# Mutating a minibinder against an RNA 2',3'-cyclic phosphodiesterase

The target was an RNA 2',3'-cyclic phosphodiesterase from an unclassified Thalassotalea.

Target sequence: MHRCFFGLNPNTVDKNIIAGWRGKCLPENNKNVAVNNFHITLAFLGNINSSQIKQLIDSANDIKLDSGLINIHLNQLGFWAKPKVLFLATTKQSKALVKLANSCMQVAVNADIKVAEHKPYVAHLTLARKVKYLPILDSAIDNTVNFQLEFQQFCLFESLSTPNGVKYRVIKSWPLHPIS

Starting binder, the first template: MENMTEDELYDKAMEILAEVDRLYEENPGGKTEEELAPLYYMLADALMGGKEEYIDIIEEARELLAEAKEEIRRQ

Here is the predicted structure of the unmutated complex.
């Protein structure tokens, strides 16, 4: 069994920029998400077997990529008080992003994987857990949330337990092409 | 925290996700959808994390789920 999800993987430069902002603007001692694990989930798949992985890959190869590259403007600091989770979000989800997320969910449904297909897609990048309250940002420094991410591919990830914590491995990626 | 294995914690978290999905199906477009949608994505994302993340999210999700069930009952 493999613990999997479809997702968008920010490049190393963008991951480091986001991590730099987090270190500069937010209090320490939260349970910070490892910088290498920063991602934006498209569809959660759960524990699946190798046959289901093969079927997902074959079906995802058929996803029509007529929406071009995916751009996400992470421009909000968000907080979900009950789960105590701090995240980055966008005020506007593009049609291309929502269509891609829905296509990933449909591929999962077609493989008999349970997903919340009736639920509106909410794009976010988790920064930290065990956060007690929404932090008050230091007005003496530039604390603007303004990360323009561009994605040239979407990925099937596997979550691996390691002695140093969880690491995400790309099983397969699919290029997103500019509209011709 | 508890003496549960990572697999047992995973199974418990998946039970909560299934219950969230059932509540959406029973109450489409209701208040529970607005309150549970962000938690669904955080539960799903936490299931990609380690044992400590399961424990944290399971505890908070149980409280939210109980509130959602009570809200539905009042309808």
């Amino acid at each position: 069994m493999h613990r999997c999800f479809f997702g968008l993987n920010p490049n190393t430069v963008d991951k480091n920029i986001i991590a730099g902002w987090r270190g500069k603007c937010l209090p320490e001692n939260n349970k910070n998400v490892a910088v290498n694990n920063f991602h934006i989930t498209l569809a959660f798949l759960g524990n699946i077997n190798s046959s289901q992985i093969k079927q997902l890959i074959d079906s995802a190869n058929d996803i029509k990529l007529d929406s071009g590259l995916i751009n996400i403007h992470l421009n909000q600091l968000g907080f979900w008080a009950k789960p105590k989770v701090l995240f980055l979000a966008t005020t506007k989800q593009s049609k291309a992003l929502v269509k891609l997320a829905n296509s990933c969910m449909q591929v999962a449904v077609n493989a008999d994987i349970k997903v919340a297909e009736h639920k509106p897609y909410v794009a976010h990048l988790t920064l930290a857990r065990k956060v007690k309250y929404l932090p008050i940002l230091d007005s003496a420094i530039d604390n603007t949330v303004n990360f323009q991410l561009e994605f040239q591919q979407f990925c099937l990830f596997e979550s691996l337990s390691t002695p140093n914590g969880v690491k995400y491995r790309v099983i397969k990626s699919w290029p997103l092409h500019p509209i011709s | 925290m508890e003496n549960m294995t990572e697999d047992e914690l995973y199974d418990k978290a998946m039970e909560i996700l299934a219950e969230v999905d059932r509540l959406y199906e029973e109450n489409p477009g209701g208040k529970t959808e607005e309150e549970l949608a962000p938690l669904y994505y955080m539960l799903a994302d936490a299931l990609m994390g380690g044992k400590e993340e399961y424990i944290d999210i399971i505890e908070e999700a149980r409280e939210l789920l109980a509130e959602a069930k009570e809200e539905i009952r009042r309808q």

All structures and binding changes described here were computed, and none was checked by experiment.

## Design 1: Y40R

Y40R, in binder helix 2, greatly improved predicted binding. The tyrosine had rested against target A116 and K119, whereas arginine lay against target H118 and hydrogen-bonded to it and to the V115 backbone. Its long reach and hydrogen-bond donors may have suited this stretch, at least in this setting. The design became the template.

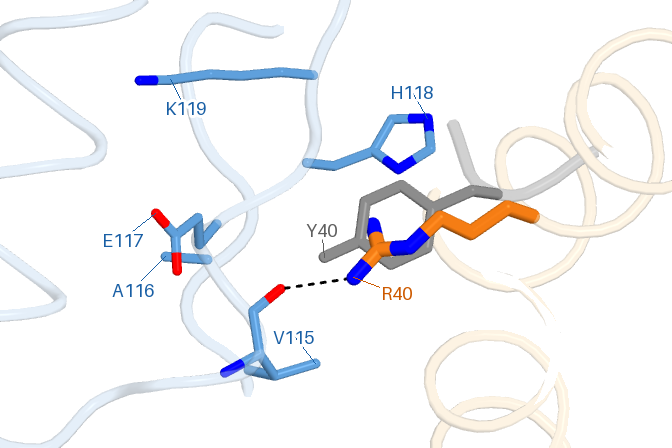
Y40R beside target V115 to K119, with the old side chain gray, the new one orange and target residues blue. Throughout, dashed lines are the polar contacts of just the one model drawn; the text goes by what most predictions agree on, which may be fewer bonds.

## Design 2: E53Y

The calculation strongly disfavored E53Y in helix 3. Glutamate had only grazed target K31, while tyrosine leaned on target R129 and K130. Removing a negative charge from such basic surroundings probably cost more than the ring supplied. The template was kept.

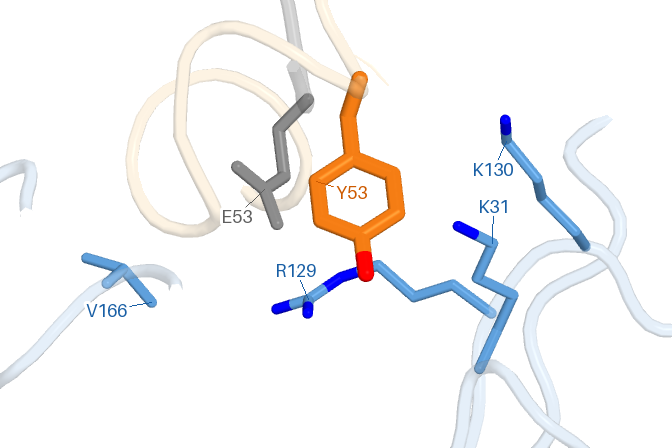
E53Y near target K31, R129 and K130.

## Design 3: A37I

With A37I in helix 2, predicted binding improved. Alanine had made no lasting contact, but isoleucine reached target K119 and P120. The larger side chain plausibly filled space beside the proline ring and the lysine's hydrocarbon stem. This mutation joined R40 in the template.

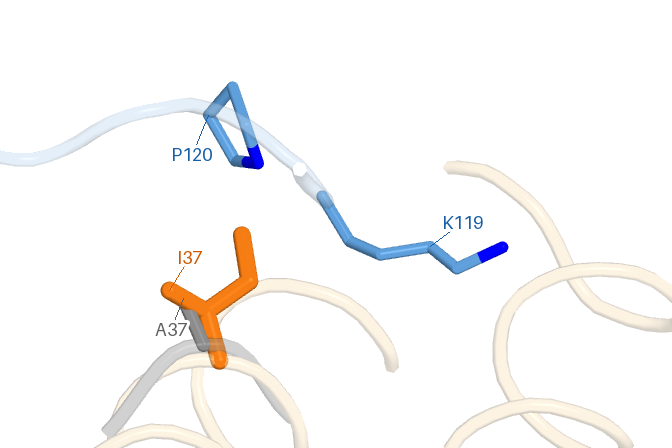
A37I with target K119 and P120.

## Design 4: L47N

L47N in helix 2 sharply reduced predicted binding and was dropped. Leucine had sat against target F44, but asparagine merely brushed target Y168, and the whole binder shifted. A polar amide was probably a poor replacement for a hydrophobic contact that helped position the helix.

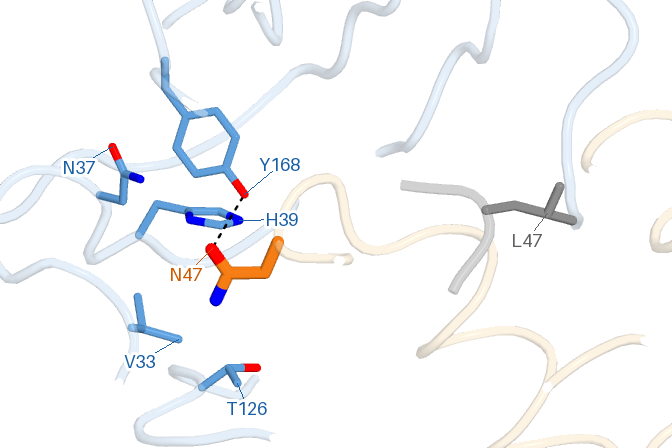
L47N near target H39, T126 and Y168, with the old binder laid onto the new pose.

## Design 5: L47F

L47F was heavily disfavored by the calculation, so leucine stayed. Phenylalanine still met target F44, but binder L17 lost that contact and binder M42 lost target V85. Hydrophobicity alone was evidently insufficient, and the bulkier ring may have disturbed the surrounding fit.

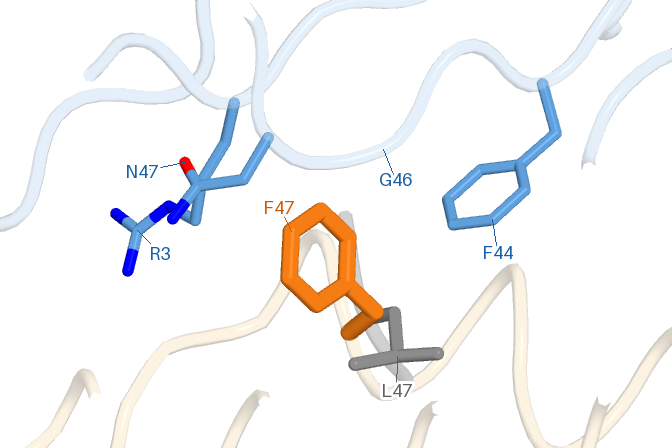
L47F among target R3, F44, G46 and N47.

## Design 6: R40V

Predicted binding fell steeply with R40V. In the template, arginine had hydrogen-bonded to the backbone of target V115 and E117 and touched K119. Valine touched target A116 and K119 without those bonds, and binder M14 and L17 parted from target F44. A short, branched side chain may have fitted this space poorly. Arginine was retained.

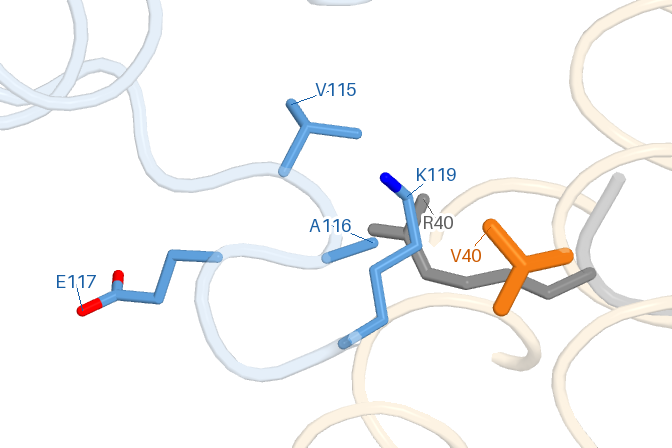
R40V beside target V115, A116, E117 and K119.

## Design 7: Y10R

Y10R, in helix 1, caused a large reduction in predicted binding and was discarded. Tyrosine had covered target G46 and N47 and hydrogen-bonded to the N47 backbone. Arginine kept only the contact with N47, without the bond. A flat ring probably suited the backbone exposed around glycine better than a flexible, charged chain.

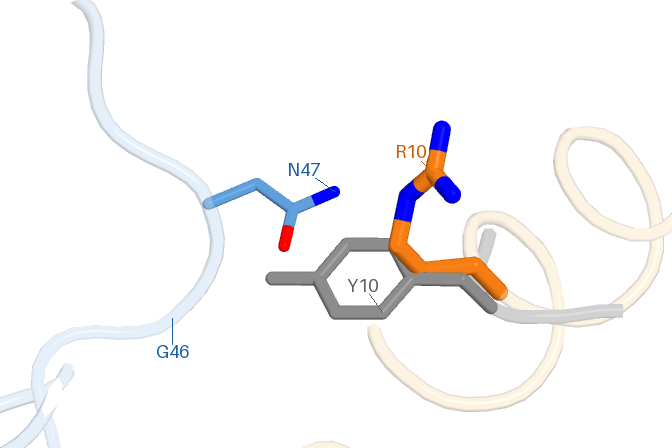
Y10R with target G46 and N47.

## Design 8: D45H

The calculation disfavored D45H in helix 2. Both aspartate and histidine hydrogen-bonded to target H124 and T126, and histidine also pressed against H124. The local contacts therefore did not explain the loss, although aspartate's charge or smaller size may have mattered. The template kept D45.

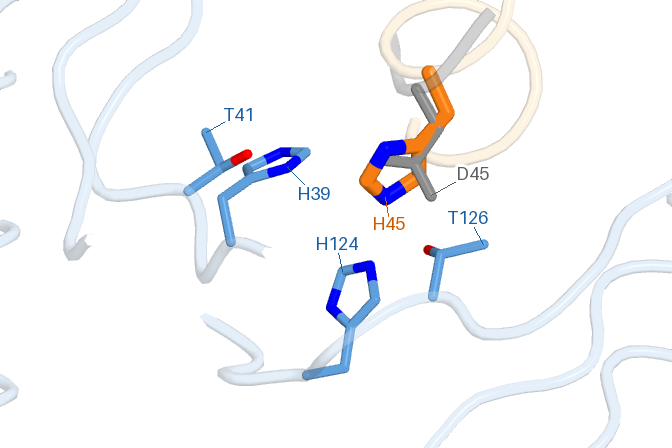
D45H near target H124 and T126.

## Design 9: E6A

E6A in helix 1 left predicted binding essentially unchanged. Glutamate had formed a salt bridge with target R3 and a hydrogen bond with target S161, while alanine made no steady contact. Such polar pairings can add little when water competes for both partners. The mutation was not adopted.

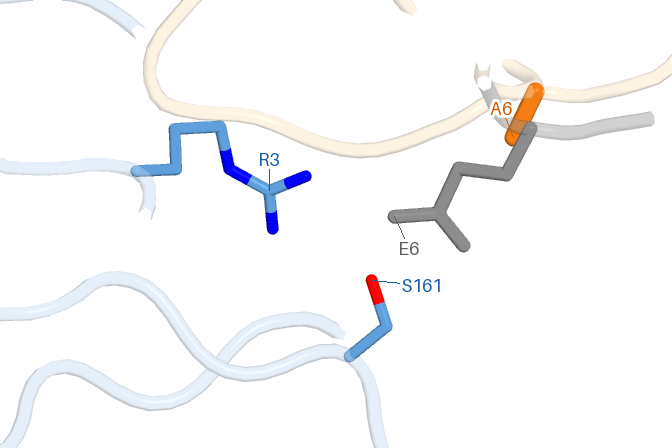
E6A with target R3 and S161.

## Design 10: L47A

Predicted binding was reduced by L47A, and leucine remained. Alanine still touched target F44, though with less hydrophobic surface to offer. The penalty was milder than with asparagine or phenylalanine, suggesting that this position tolerated an undersized side chain better than a polar or oversized one.

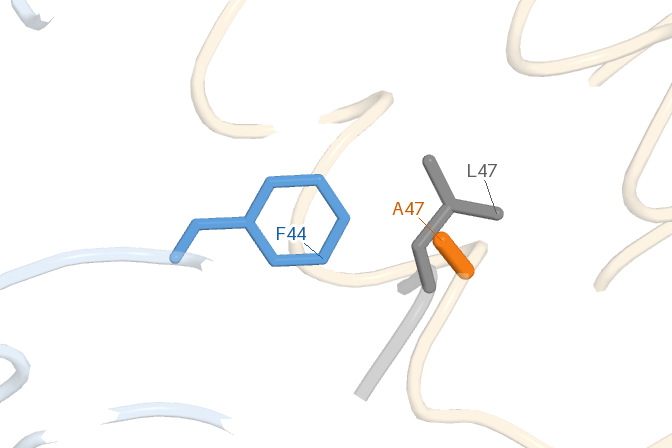
L47A beside target F44.

## Design 11: R40Y

Restoring tyrosine with R40Y made no appreciable difference to predicted binding, so R40 stayed. Arginine's bonds to the target V115 and E117 backbone gave way to ring contacts with A116 and K119, while binder D21 gained hydrogen bonds to target H118.

The opposite swap had brought a large predicted gain in design 1, but the template now carried I37. Arginine's advantage thus seemed to depend on its neighbors, and its hydrogen bonds were apparently replaceable.

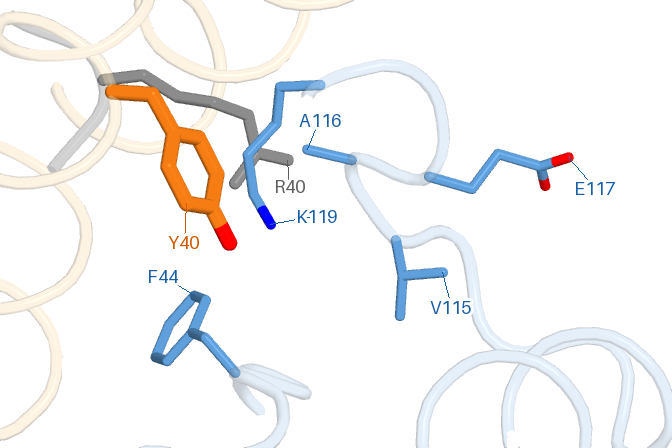
R40Y beside target V115, A116, E117 and K119.

## Design 12: L39F

For L39F in helix 2, predicted binding stayed about level. Leucine and phenylalanine each only skimmed target P83, so the extra bulk presumably found little surface to cover. The template was left as it was.

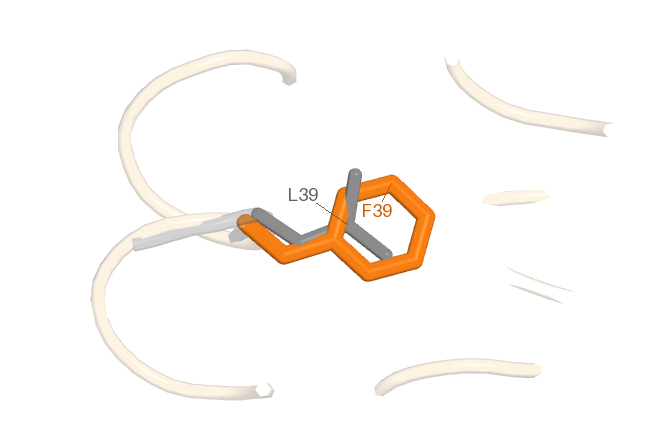
L39F, with no target residue close enough to be drawn.

## Design 13: E52P

The calculation neither favored nor disfavored E52P in helix 3, and it was not carried forward. Neither residue held a steady contact with the target. Proline often disrupts helices, but may have been tolerated because this position lay near the start of one.

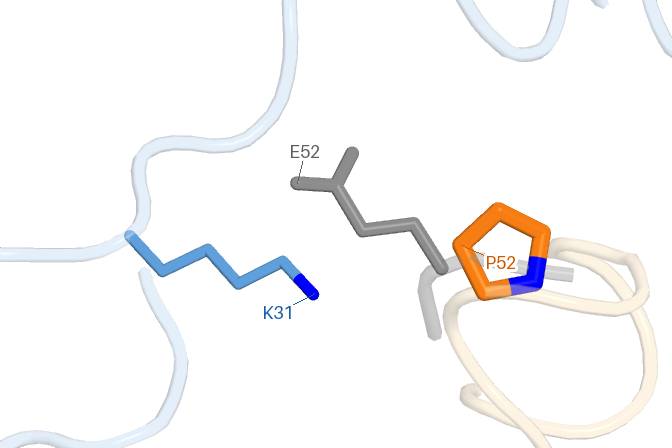
E52P near target K31.

## Design 14: M14Y

M14Y in helix 1 was favored by the calculation and entered the template. Methionine had touched target F44 and V115, whereas tyrosine kept only V115. Elsewhere, binder Y24 gained a hydrogen bond to the target K119 backbone and binder R40 lost its bond to E117. The ring may have fitted V115 more snugly, but the contacts gave no clear explanation.

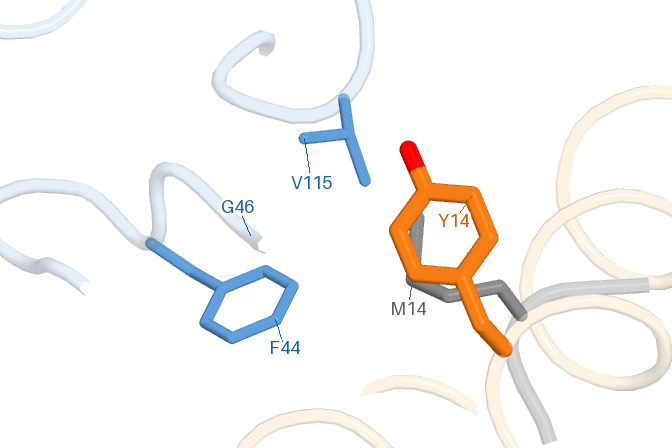
M14Y with target F44, G46 and V115.

## Design 15: A44I

A44I in helix 2 reduced predicted binding and was set aside. Both side chains contacted target F44, but with isoleucine, binder Y14 and R40 lost their hold on target V115. Alanine probably already filled the available room, so added bulk displaced its neighbors.

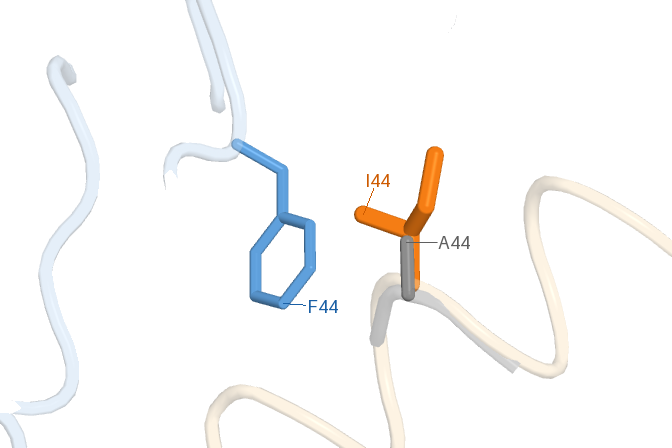
Binder mutation A44I against target F44.

## Design 16: M48R

M48R in helix 2 was disfavored by the calculation, leaving the template intact. Methionine had nestled against target F5, T41 and F44. Arginine kept those contacts and added hydrogen bonds to target H39 and T41, but the residue's backbone bond to target S159 disappeared. The new bonds may not have repaid the cost of placing a charge among aromatic rings.

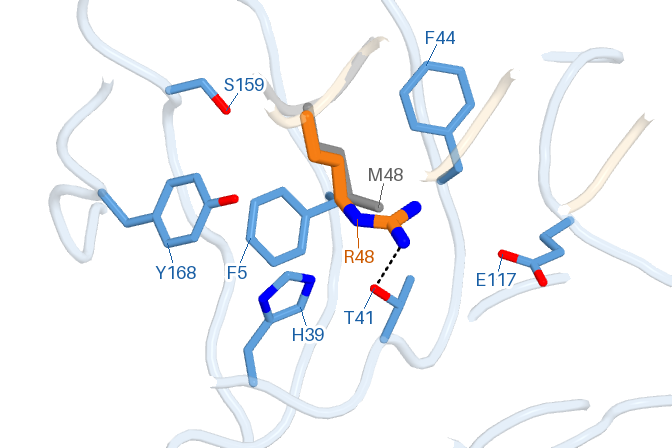
M48R among target F5, H39, T41, F44 and S159.

## The final design

Design 14 was the best overall. It combined Y40R, A37I and M14Y, with a confidently modelled interface and predicted binding much improved over the start.

Final sequence: MENMTEDELYDKAYEILAEVDRLYEENPGGKTEEELIPLRYMLADALMGGKEEYIDIIEEARELLAEAKEEIRRQ

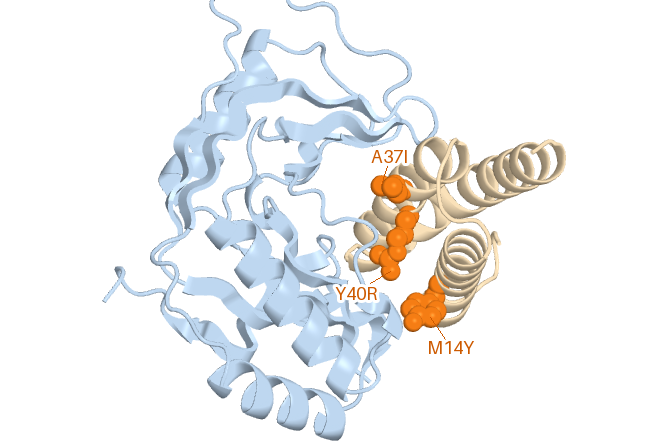
The final complex, with the target pale blue, the binder pale orange and side chains differing from the start as orange spheres.

## What the predictions favor against this target

Around target F44, the predictions favor nonpolar side chains of well-matched size: alanine at binder position 44, leucine at 47 and methionine at 48. They disfavor extra bulk at 44, smaller, aromatic or polar replacements at 47, and arginine at 48.

Along target V115 to P120, they favor tyrosine at binder position 14, isoleucine at 37 and a large side chain at 40. With I37 present, arginine and tyrosine did about equally well at 40, while valine did poorly.

The preferred polar contacts are binder Y10 at the target N47 backbone, binder D45 at target H124 and T126, and binder E53 near target R129. Binder positions 6, 39 and 52 each tolerated the substitution tried. Above all, the predictions argue against simply adding contacts, since D45H and M48R each made new ones and still reduced predicted binding.